# A nanobody against a Bacteroidota metal-sulfur cluster assembly factor

The target, a metal-sulfur cluster assembly factor from Bacteroidota: METKAPDTLERVLETLKYIIDPEIGINIVDLGLVYKVTAEEERIYIELTLTTKGCPMSGTITTATQQILKRMFPTHGIEVELVWWPMWSPELITDEGRRQLDKM

The starting nanobody: QVQLQESGGGLVQPGGSLRLSCAASGSTSSDQIMGWYRQTPGNQRELVATITIEGSTYYADSLKGRFTISRENAENTVYLQMNSLKPEDTAIYYCKYISFGEYPSAKKYWGQGTQVTVSS

Predicted complex (target, then binder):
Amino acid sequence: METKAPDTLERVLETLKYIIDPEIGINIVDLGLVYKVTAEEERIYIELTLTTKGCPMSGTITTATQQILKRMFPTHGIEVELVWWPMWSPELITDEGRRQLDKM
Amino acid sequence: QVQLQESGGGLVQPGGSLRLSCAASGSTSSDQIMGWYRQTPGNQRELVATITIEGSTYYADSLKGRFTISRENAENTVYLQMNSLKPEDTAIYYCKYISFGEYPSAKKYWGQGTQVTVSS
Repeated sequence: METKAPDTLERVLETLKYIIDPEIGINIVDLGLVYKVTAEEERIYIELTLTTKGCPMSGTITTATQQILKRMFPTHGIEVELVWWPMWSPELITDEGRRQLDKM
Repeated sequence: QVQLQESGGGLVQPGGSLRLSCAASGSTSSDQIMGWYRQTPGNQRELVATITIEGSTYYADSLKGRFTISRENAENTVYLQMNSLKPEDTAIYYCKYISFGEYPSAKKYWGQGTQVTVSS
């Protein structure tokens, strides 16, 4: 078969693209905010950061991430952790993120 | 607040070169993206190139090869080297600065623009 169903890691990454940073308007994957994705048979673990420490939207982003992953992966234990090291910088923005910043 | 001072525009013959400069001052930070956009009458501003503090560049697909963006961090200044200029490059060139690292993030600042005219 030339076409296969996406594996769990691919599905997790695609799902995370629905989470939009409300200050910037770009999804968290293309902003380089997703530091780690561990996709195991019954567990998904995510490390996220934000562009600004102390952002009042931090709880909203982590909660939205947990909620969408629990909905899309109901048989997995979902753990989302907000981390601050290493510090985020604009160097982490993907080419697609750079493209979207330029439309702003 | 950030202020942008553009310079280097002017009149040049086809095939010539110009180097634009944009110096940023005020409340700048290392969490920034700076770049150049251009605008012709009746059209929207279009991307030319952007650069991060560590030198990661991004160019509009249609403009690669003739234009080079660079920066001097000690002066918080970015440059656009424009070679092999054509009449189609005639436009107002604007400097843009995007600020990250402070709330609200991704705040945008624009320069006043500098005219580039490519004509015989």

Numbering is sequential along each chain, with no antibody scheme applied. The structures and binding effects described here all come from computation, not experiment.

The site combines helices and loops. The binder's CDR1 rests on target Pro90, CDR2 meets Glu91, Arg98 and Arg99, and framework residues cover Asp102. CDR3 reaches across to target Glu23 and Ile24, setting its Phe100 against Trp88 and neighbouring hydrophobic residues. Each variant is built on, and compared with, the working design, the best one so far.

## CDR2 and CDR3 on either side of target Pro90

The first variant changes glutamate 54 to glycine and isoleucine 98 to leucine, and it outperforms the start in silico. Gly54 keeps the backbone hydrogen bond to target Glu91 while shedding a carboxylate that lay against another acid. Leu98 reaches target Leu101, where isoleucine had no steady contact. Relieved repulsion or added packing could explain the gain, and both mutations enter the working design.

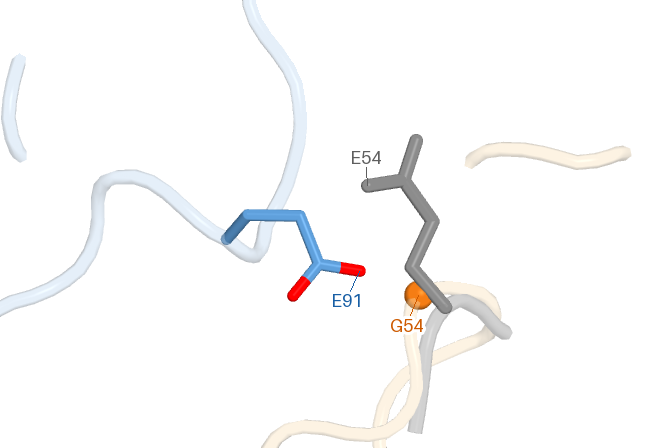
Glutamate 54 to glycine beside target Glu91, with the old side chain gray, the new one orange and target residues blue. In every panel, a dashed line is a polar contact in that particular model; the text goes by what most predictions agree on, which may be fewer bonds.

Changing glycine 54 to leucine, glycine 55 to aspartate and phenylalanine 100 to aspartate makes binding far less likely, by the model. No reliable pose emerges. Phe100 had packed against target Ile24, Trp88 and Pro90, an unwelcoming place for a charge, though the lost glycines may matter too.

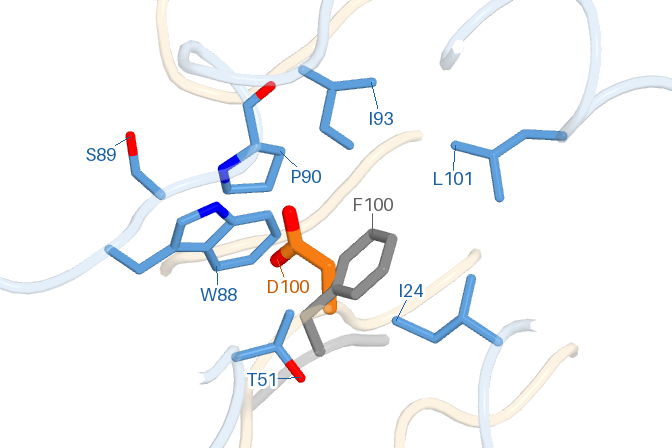
Phenylalanine 100 to aspartate, laid onto the earlier pose, near target Ile24, Trp88 and Pro90.

With threonine 52 to valine alone, the binder underperforms badly in silico and cannot be placed with confidence. Its Thr52 had touched target Pro90 and hydrogen bonded to Glu91. Valine is nearly the same shape but has no hydroxyl, which suggests that this hydrogen bond is important.

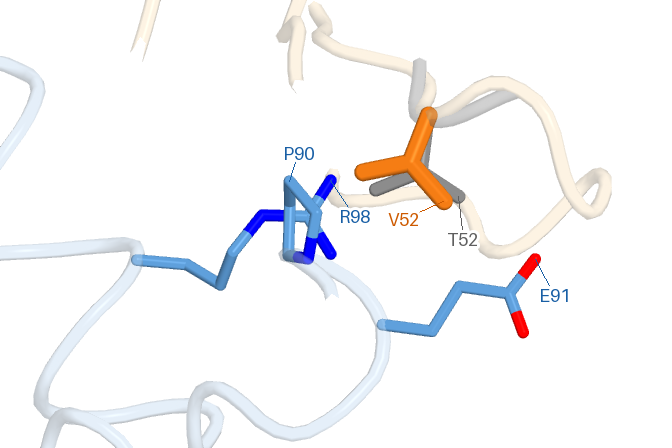
Threonine 52 to valine beside target Pro90, Glu91 and Arg98.

A variant with isoleucine 33 to alanine, serine 56 to proline and tyrosine 103 to phenylalanine is much less likely to bind, by the model. Its position on the target is uncertain. Alanine offers less surface to target Pro90, proline cannot keep serine's bond to Arg98, and phenylalanine removes a hydroxyl from the ring lying on Glu23, Cys55 and Pro56. Their effects cannot be separated here.

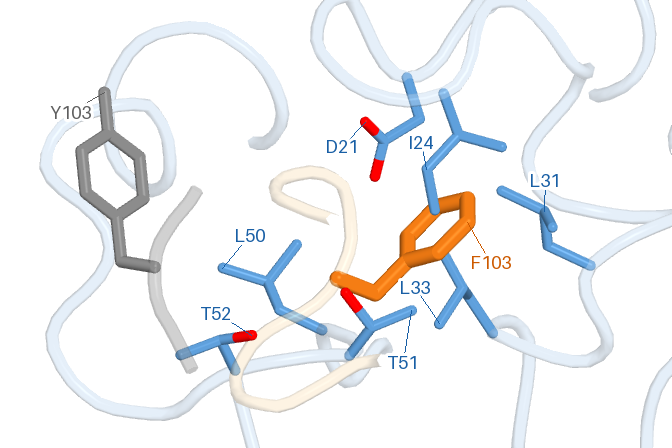
Tyrosine 103 to phenylalanine, laid onto the earlier pose, with target Ile24, Thr51 and Thr52.

Glutamate 102 to tyrosine, paired with proline 104 to glycine, underperforms by a wide margin in silico. Both old residues only graze the target. The new tyrosine packs on target Thr52 and binder Tyr37 gains a hydrogen bond to Asp102, but binder Tyr103 loses its packing on Glu23 and Ser105 its bond to Thr51. CDR3 may be seated less well.

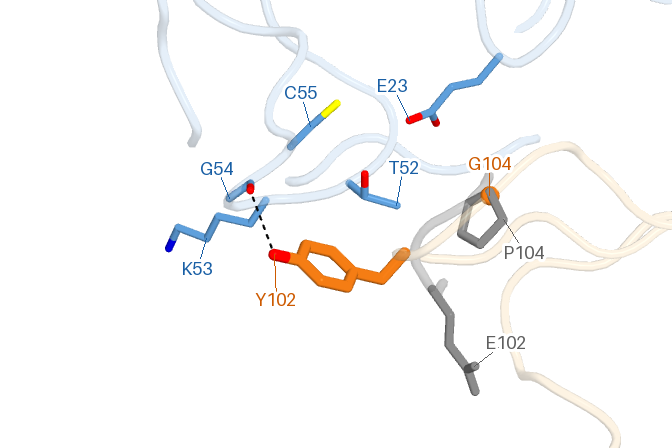
Glutamate 102 to tyrosine and proline 104 to glycine near target Glu23 and Thr52.

Mutating serine 56 to isoleucine leaves the binder far less likely to bind, by the model. Serine's hydrogen bond to target Arg98 gives way to packing on Glu91, while binder Thr52 loses contact with Pro90 and Tyr58 with Arg98. A small polar residue seems better suited to this charged surface.

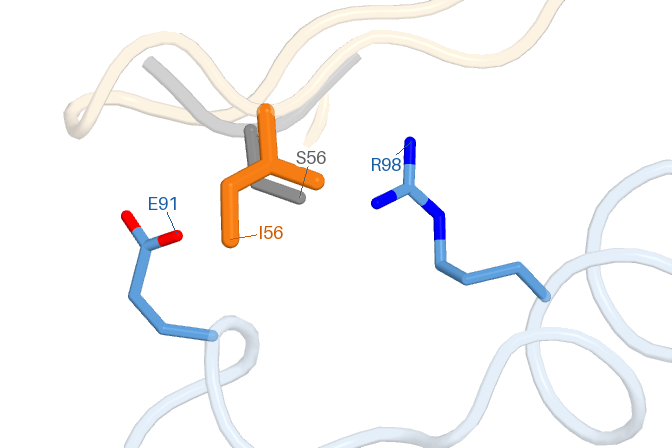
Serine 56 to isoleucine with target Glu91 and Arg98.

Leucine 98 to methionine, phenylalanine 100 to tyrosine and tyrosine 103 to histidine together underperform severely in silico. The prediction yields no dependable complex. Each swap is modest, but they alter the contacts with target Leu101, the Trp88 patch and Pro56 at once. Burying a new hydroxyl at position 100 is one possible cost.

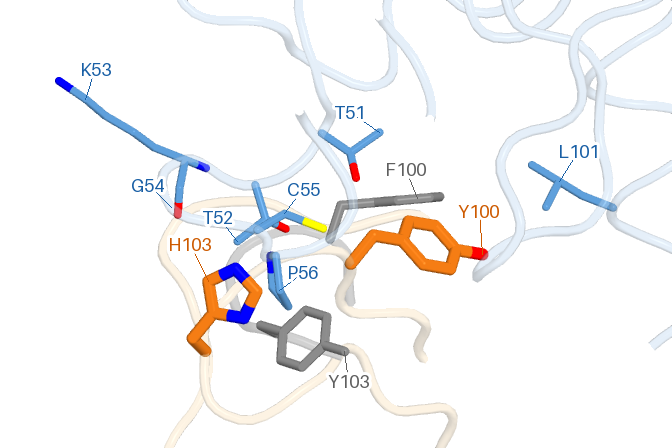
Phenylalanine 100 to tyrosine and tyrosine 103 to histidine, laid onto the earlier pose, near target Thr52, Pro56 and Leu101.

Combining phenylalanine 100 to aspartate, serine 105 to lysine and alanine 106 to tyrosine makes binding much less likely, by the model. Again there is no trustworthy pose. Besides charging the hydrophobic contact, the variant replaces the serine that bonded to target Glu23 and Thr51 and puts a large ring where alanine met Ile24. Any of these could be responsible.

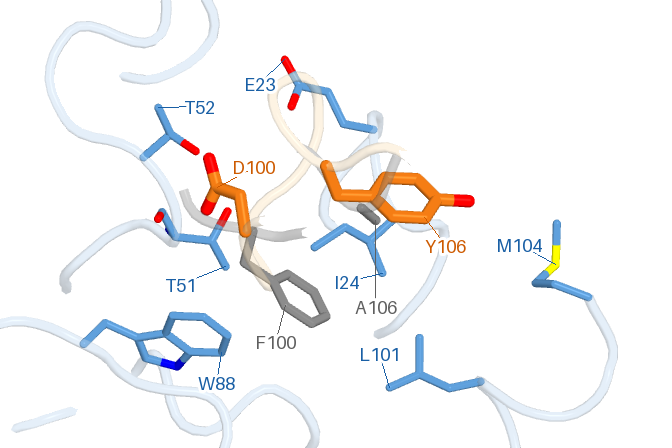
Phenylalanine 100 to aspartate and alanine 106 to tyrosine, laid onto the earlier pose, near target Ile24, Trp88 and Leu101.

## The helix carrying target Arg98, and the CDR3 tip

Tyrosine 58 to arginine outperforms the working design in silico. Arginine keeps tyrosine's packing on target Arg98 and Arg99 and adds a salt bridge to Asp102. That bridge probably outweighs the nearby positive charges and the loss of binder Thr52's contact with Pro90. Arg58 is carried forward.

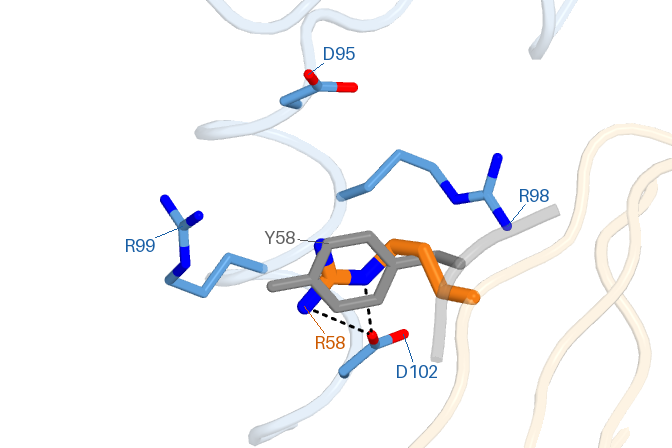
Tyrosine 58 to arginine among target Asp95, Arg98, Arg99 and Asp102.

Tyrosine 103 to phenylalanine, now on its own, is about as likely to bind as the working design, by the model. The ring still lies on target Glu23 and Pro56, although its Cys55 contact goes, as does binder Ser105's backbone bond to Glu23. The hydroxyl looks dispensable, casting suspicion on the earlier mutations at 33 and 56. Tyr103 stays.

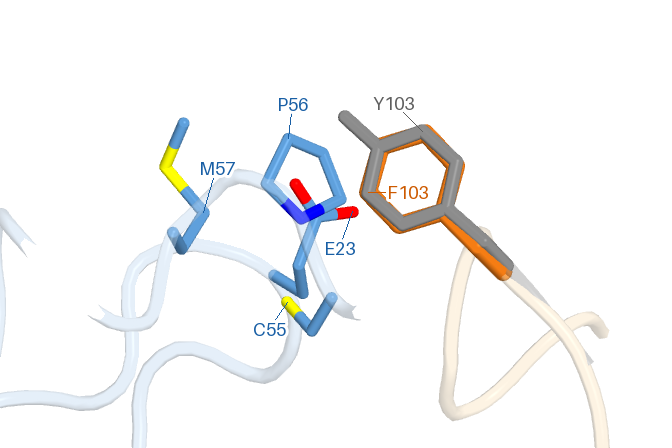
Tyrosine 103 to phenylalanine against target Glu23, Cys55 and Pro56.

On the Arg58 background, glutamate 102 to tyrosine with proline 104 to glycine underperforms in silico. Neither new residue makes much contact. Binder Gly101 gains a backbone bond to target Thr52, but Ser105 loses its hold on Ile24 and Thr51. The repeated loss of the Thr51 bond hints that this pair shifts the loop.

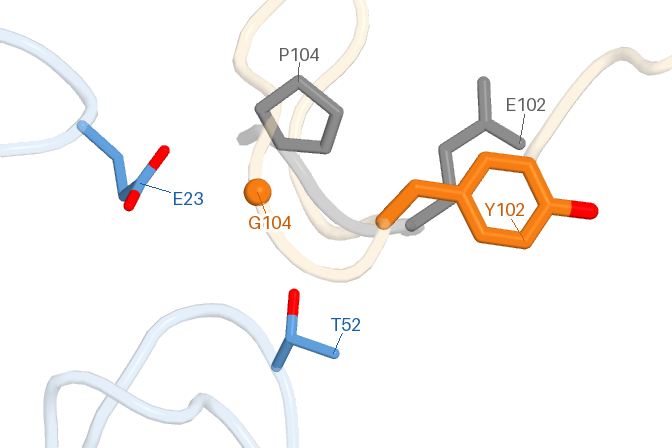
Glutamate 102 to tyrosine and proline 104 to glycine beside target Glu23 and Thr52.

Changing arginine 58 to lysine makes binding less likely, by the model. Lysine still packs on target Arg98 but loses both Arg99 and the Asp102 salt bridge. Positive charge alone seems insufficient, perhaps because the bridge needs arginine's reach and broad guanidinium group.

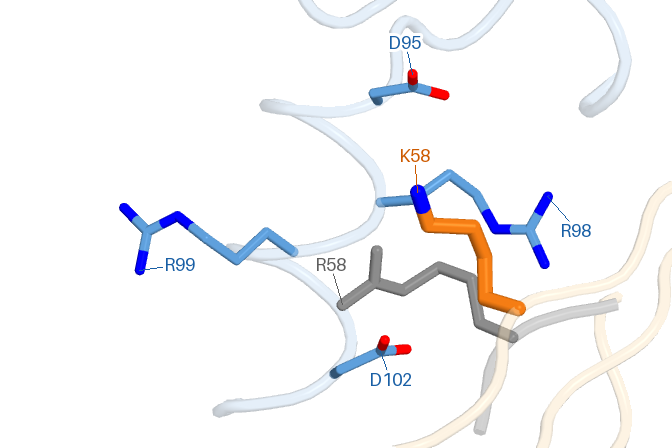
Arginine 58 to lysine with target Asp95, Arg98, Arg99 and Asp102.

The variant with threonine 50 to tyrosine underperforms heavily in silico. Threonine had hydrogen bonded to target Arg98 and Asp102, and the mutant finds no convincing pose. There is probably too little room for an aromatic ring here.

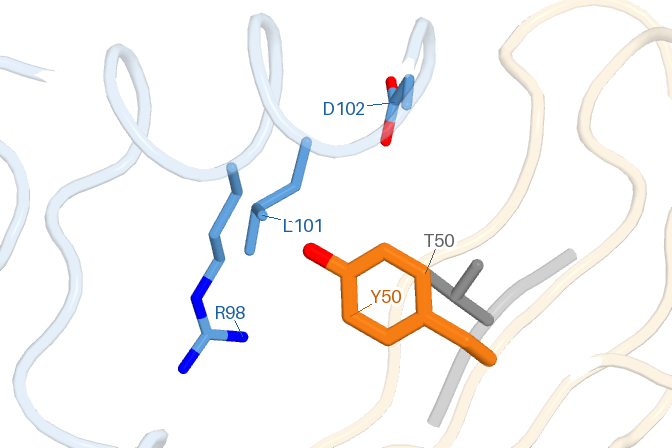
Threonine 50 to tyrosine near target Arg98, Leu101 and Asp102.

With glycine 54 to aspartate, threonine 57 to lysine and arginine 58 to serine, the binder is far less likely to bind, by the model. Its placement is unresolved. An acid returns beside target Glu91, and serine cannot form the Asp102 salt bridge. Either could hurt, while binder Thr57 had only brushed Arg98.

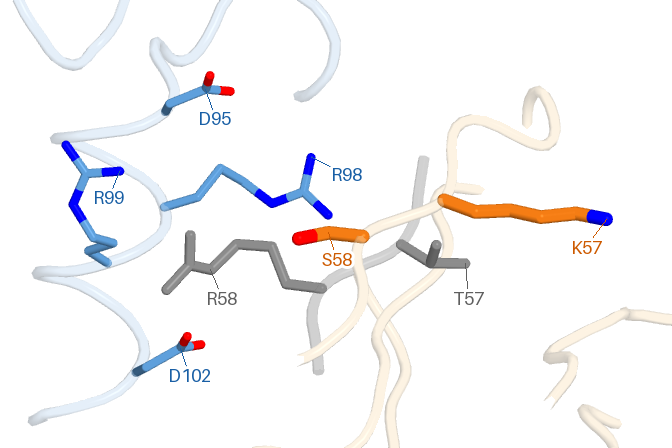
Arginine 58 to serine and threonine 57 to lysine near target Asp95, Arg98, Arg99 and Asp102.

Arginine 58 to glutamate, lysine 96 to glutamate and glutamate 102 to glutamine together underperform sharply in silico. Glu58 forms a salt bridge with target Arg98 but sits close to Asp102, which loses contacts with binder Tyr37 and Thr50. Glu96 gives up lysine's bond to the target Met104 backbone, although binder Lys108 picks one up, and Gln102 remains peripheral. The charge reversals are the likeliest causes.

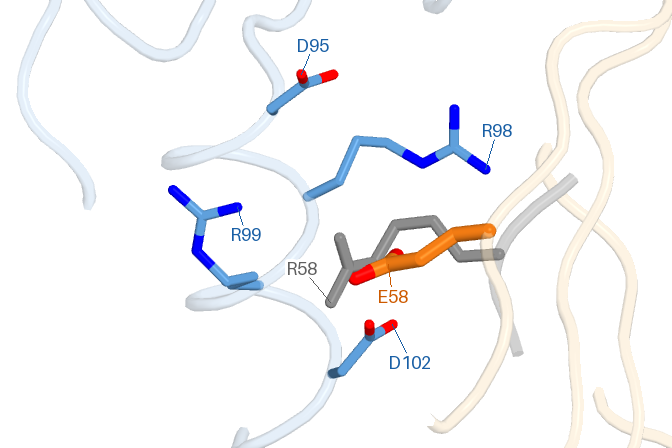
Arginine 58 to glutamate among target Asp95, Arg98, Arg99 and Asp102.

## The rim and the hydrophobic centre

A variant with aspartate 31 to histidine, isoleucine 53 to serine and alanine 106 to leucine is more likely to bind, by the model. Aspartate touched only target Pro90, whereas histidine also packs on Ser89 and hydrogen bonds to the Trp88 backbone. Leu106 keeps the Ile24 contact with a larger side chain, and Ser53 stays marginal. Binder Phe100 gains target Ile93 while leaving Thr51 and Thr52. His31 shows the clearest new contacts, but no mutation is tested alone, and all three join the working design.

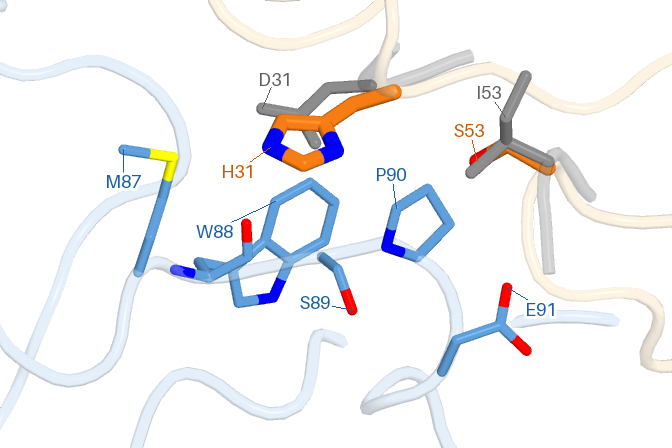
Aspartate 31 to histidine and isoleucine 53 to serine along target Met87 to Glu91.

Threonine 57 to alanine with proline 104 to glycine performs about the same in silico and is not kept. Both positions remain at the fringe, by target Arg98 and Glu23 respectively, and contacts elsewhere are both gained and lost. Since glycine is tolerated here, the earlier paired losses may owe more to Tyr102, though the backgrounds differ.

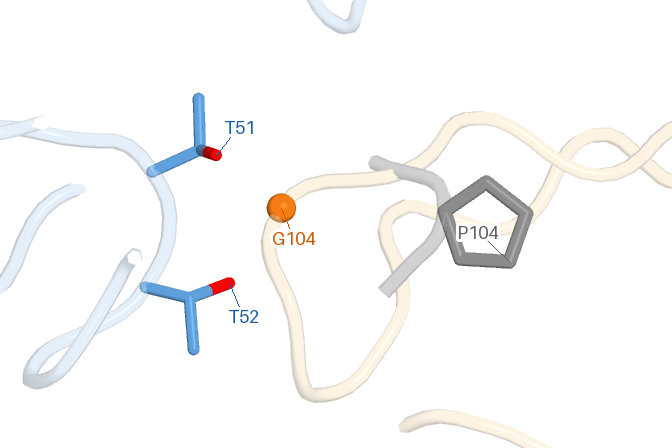
Proline 104 to glycine near target Thr51 and Thr52, with the old binder laid onto the new pose.

Arginine 58 to asparagine underperforms in silico. In this working design, arginine forms salt bridges with both target Asp95 and Asp102 and packs on Arg98 and Arg99. Asparagine manages only a hydrogen bond to Asp102, apparently a poor substitute for a long, charged side chain.

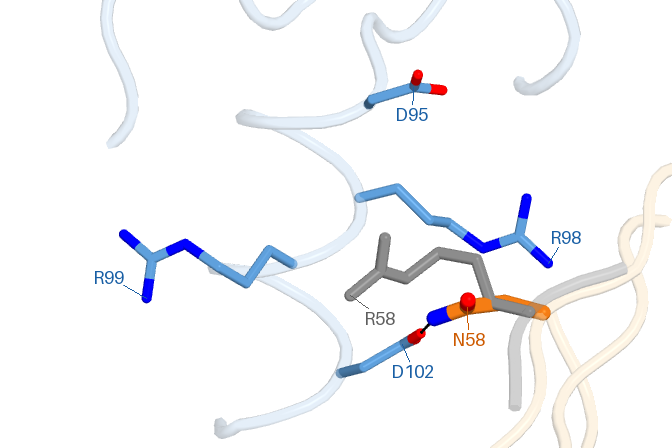
Arginine 58 to asparagine with target Asp95, Arg98, Arg99 and Asp102.

Glycine 54 to phenylalanine plus phenylalanine 100 to leucine makes binding far less likely, by the model. Phe54 packs along target Ser89, Pro90 and Glu91 but loses glycine's backbone bond. Leu100 keeps Pro90 and gives up Trp88, Ile93 and Leu101, while binder Arg58 loses its Asp95 bridge. An underfilled hydrophobic patch and a displaced CDR2 are both plausible explanations.

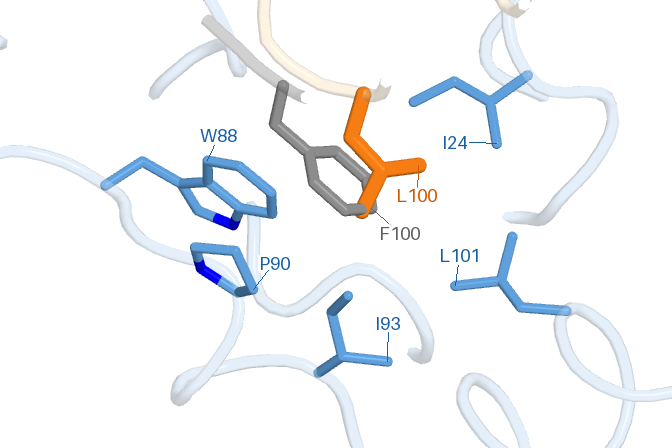
Phenylalanine 100 to leucine among target Ile24, Trp88, Pro90, Ile93 and Leu101.

## What this target wants

The best design overall carries His31, Ser53, Gly54, Arg58, Leu98 and Leu106. It has a confidently predicted interface and far outperforms the start in silico.

Its sequence: QVQLQESGGGLVQPGGSLRLSCAASGSTSSHQIMGWYRQTPGNQRELVATITSGGSTRYADSLKGRFTISRENAENTVYLQMNSLKPEDTAIYYCKYLSFGEYPSLKKYWGQGTQVTVSS

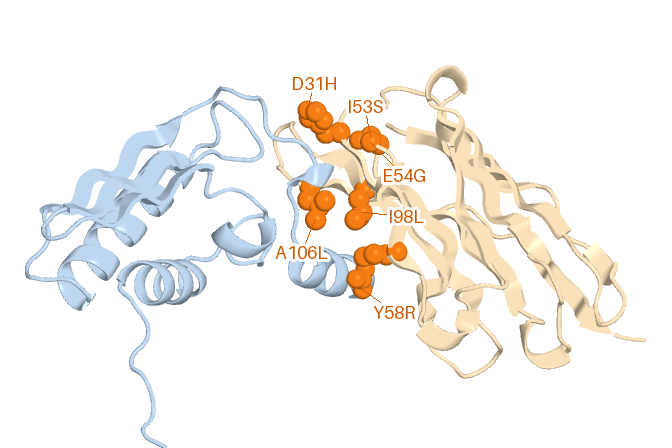
The final complex, target pale blue and binder pale orange, with side chains that differ from the start as orange spheres.

The predictions favor a hydrophobic centre bordered by closely fitted polar contacts. Binder Phe100 covers target Trp88, Pro90, Ile93 and Leu101, supported by Leu98 on Leu101, Leu106 on Ile24 and His31 beside Pro90. Every variant replacing Phe100 fares much worse, although each carries other mutations. Tyrosine or phenylalanine serves at 103, against target Pro56.

The clearest single-mutation evidence lies in CDR2. The model prefers small hydroxyl-bearing residues at 50, 52 and 56, facing target Glu91 and Arg98, and arginine at 58, reaching Asp95 and Asp102. Glycine at 54, bonded to Glu91 through its backbone, is also favored, though never tested alone.

By these predictions, a binder should avoid hydrophobic replacements at 52 and 56, bulk at 50 and shorter substitutes for Arg58. On less direct evidence, it should also avoid acids facing target Glu91 or Asp102, charge in the hydrophobic centre, and tyrosine at binder position 102.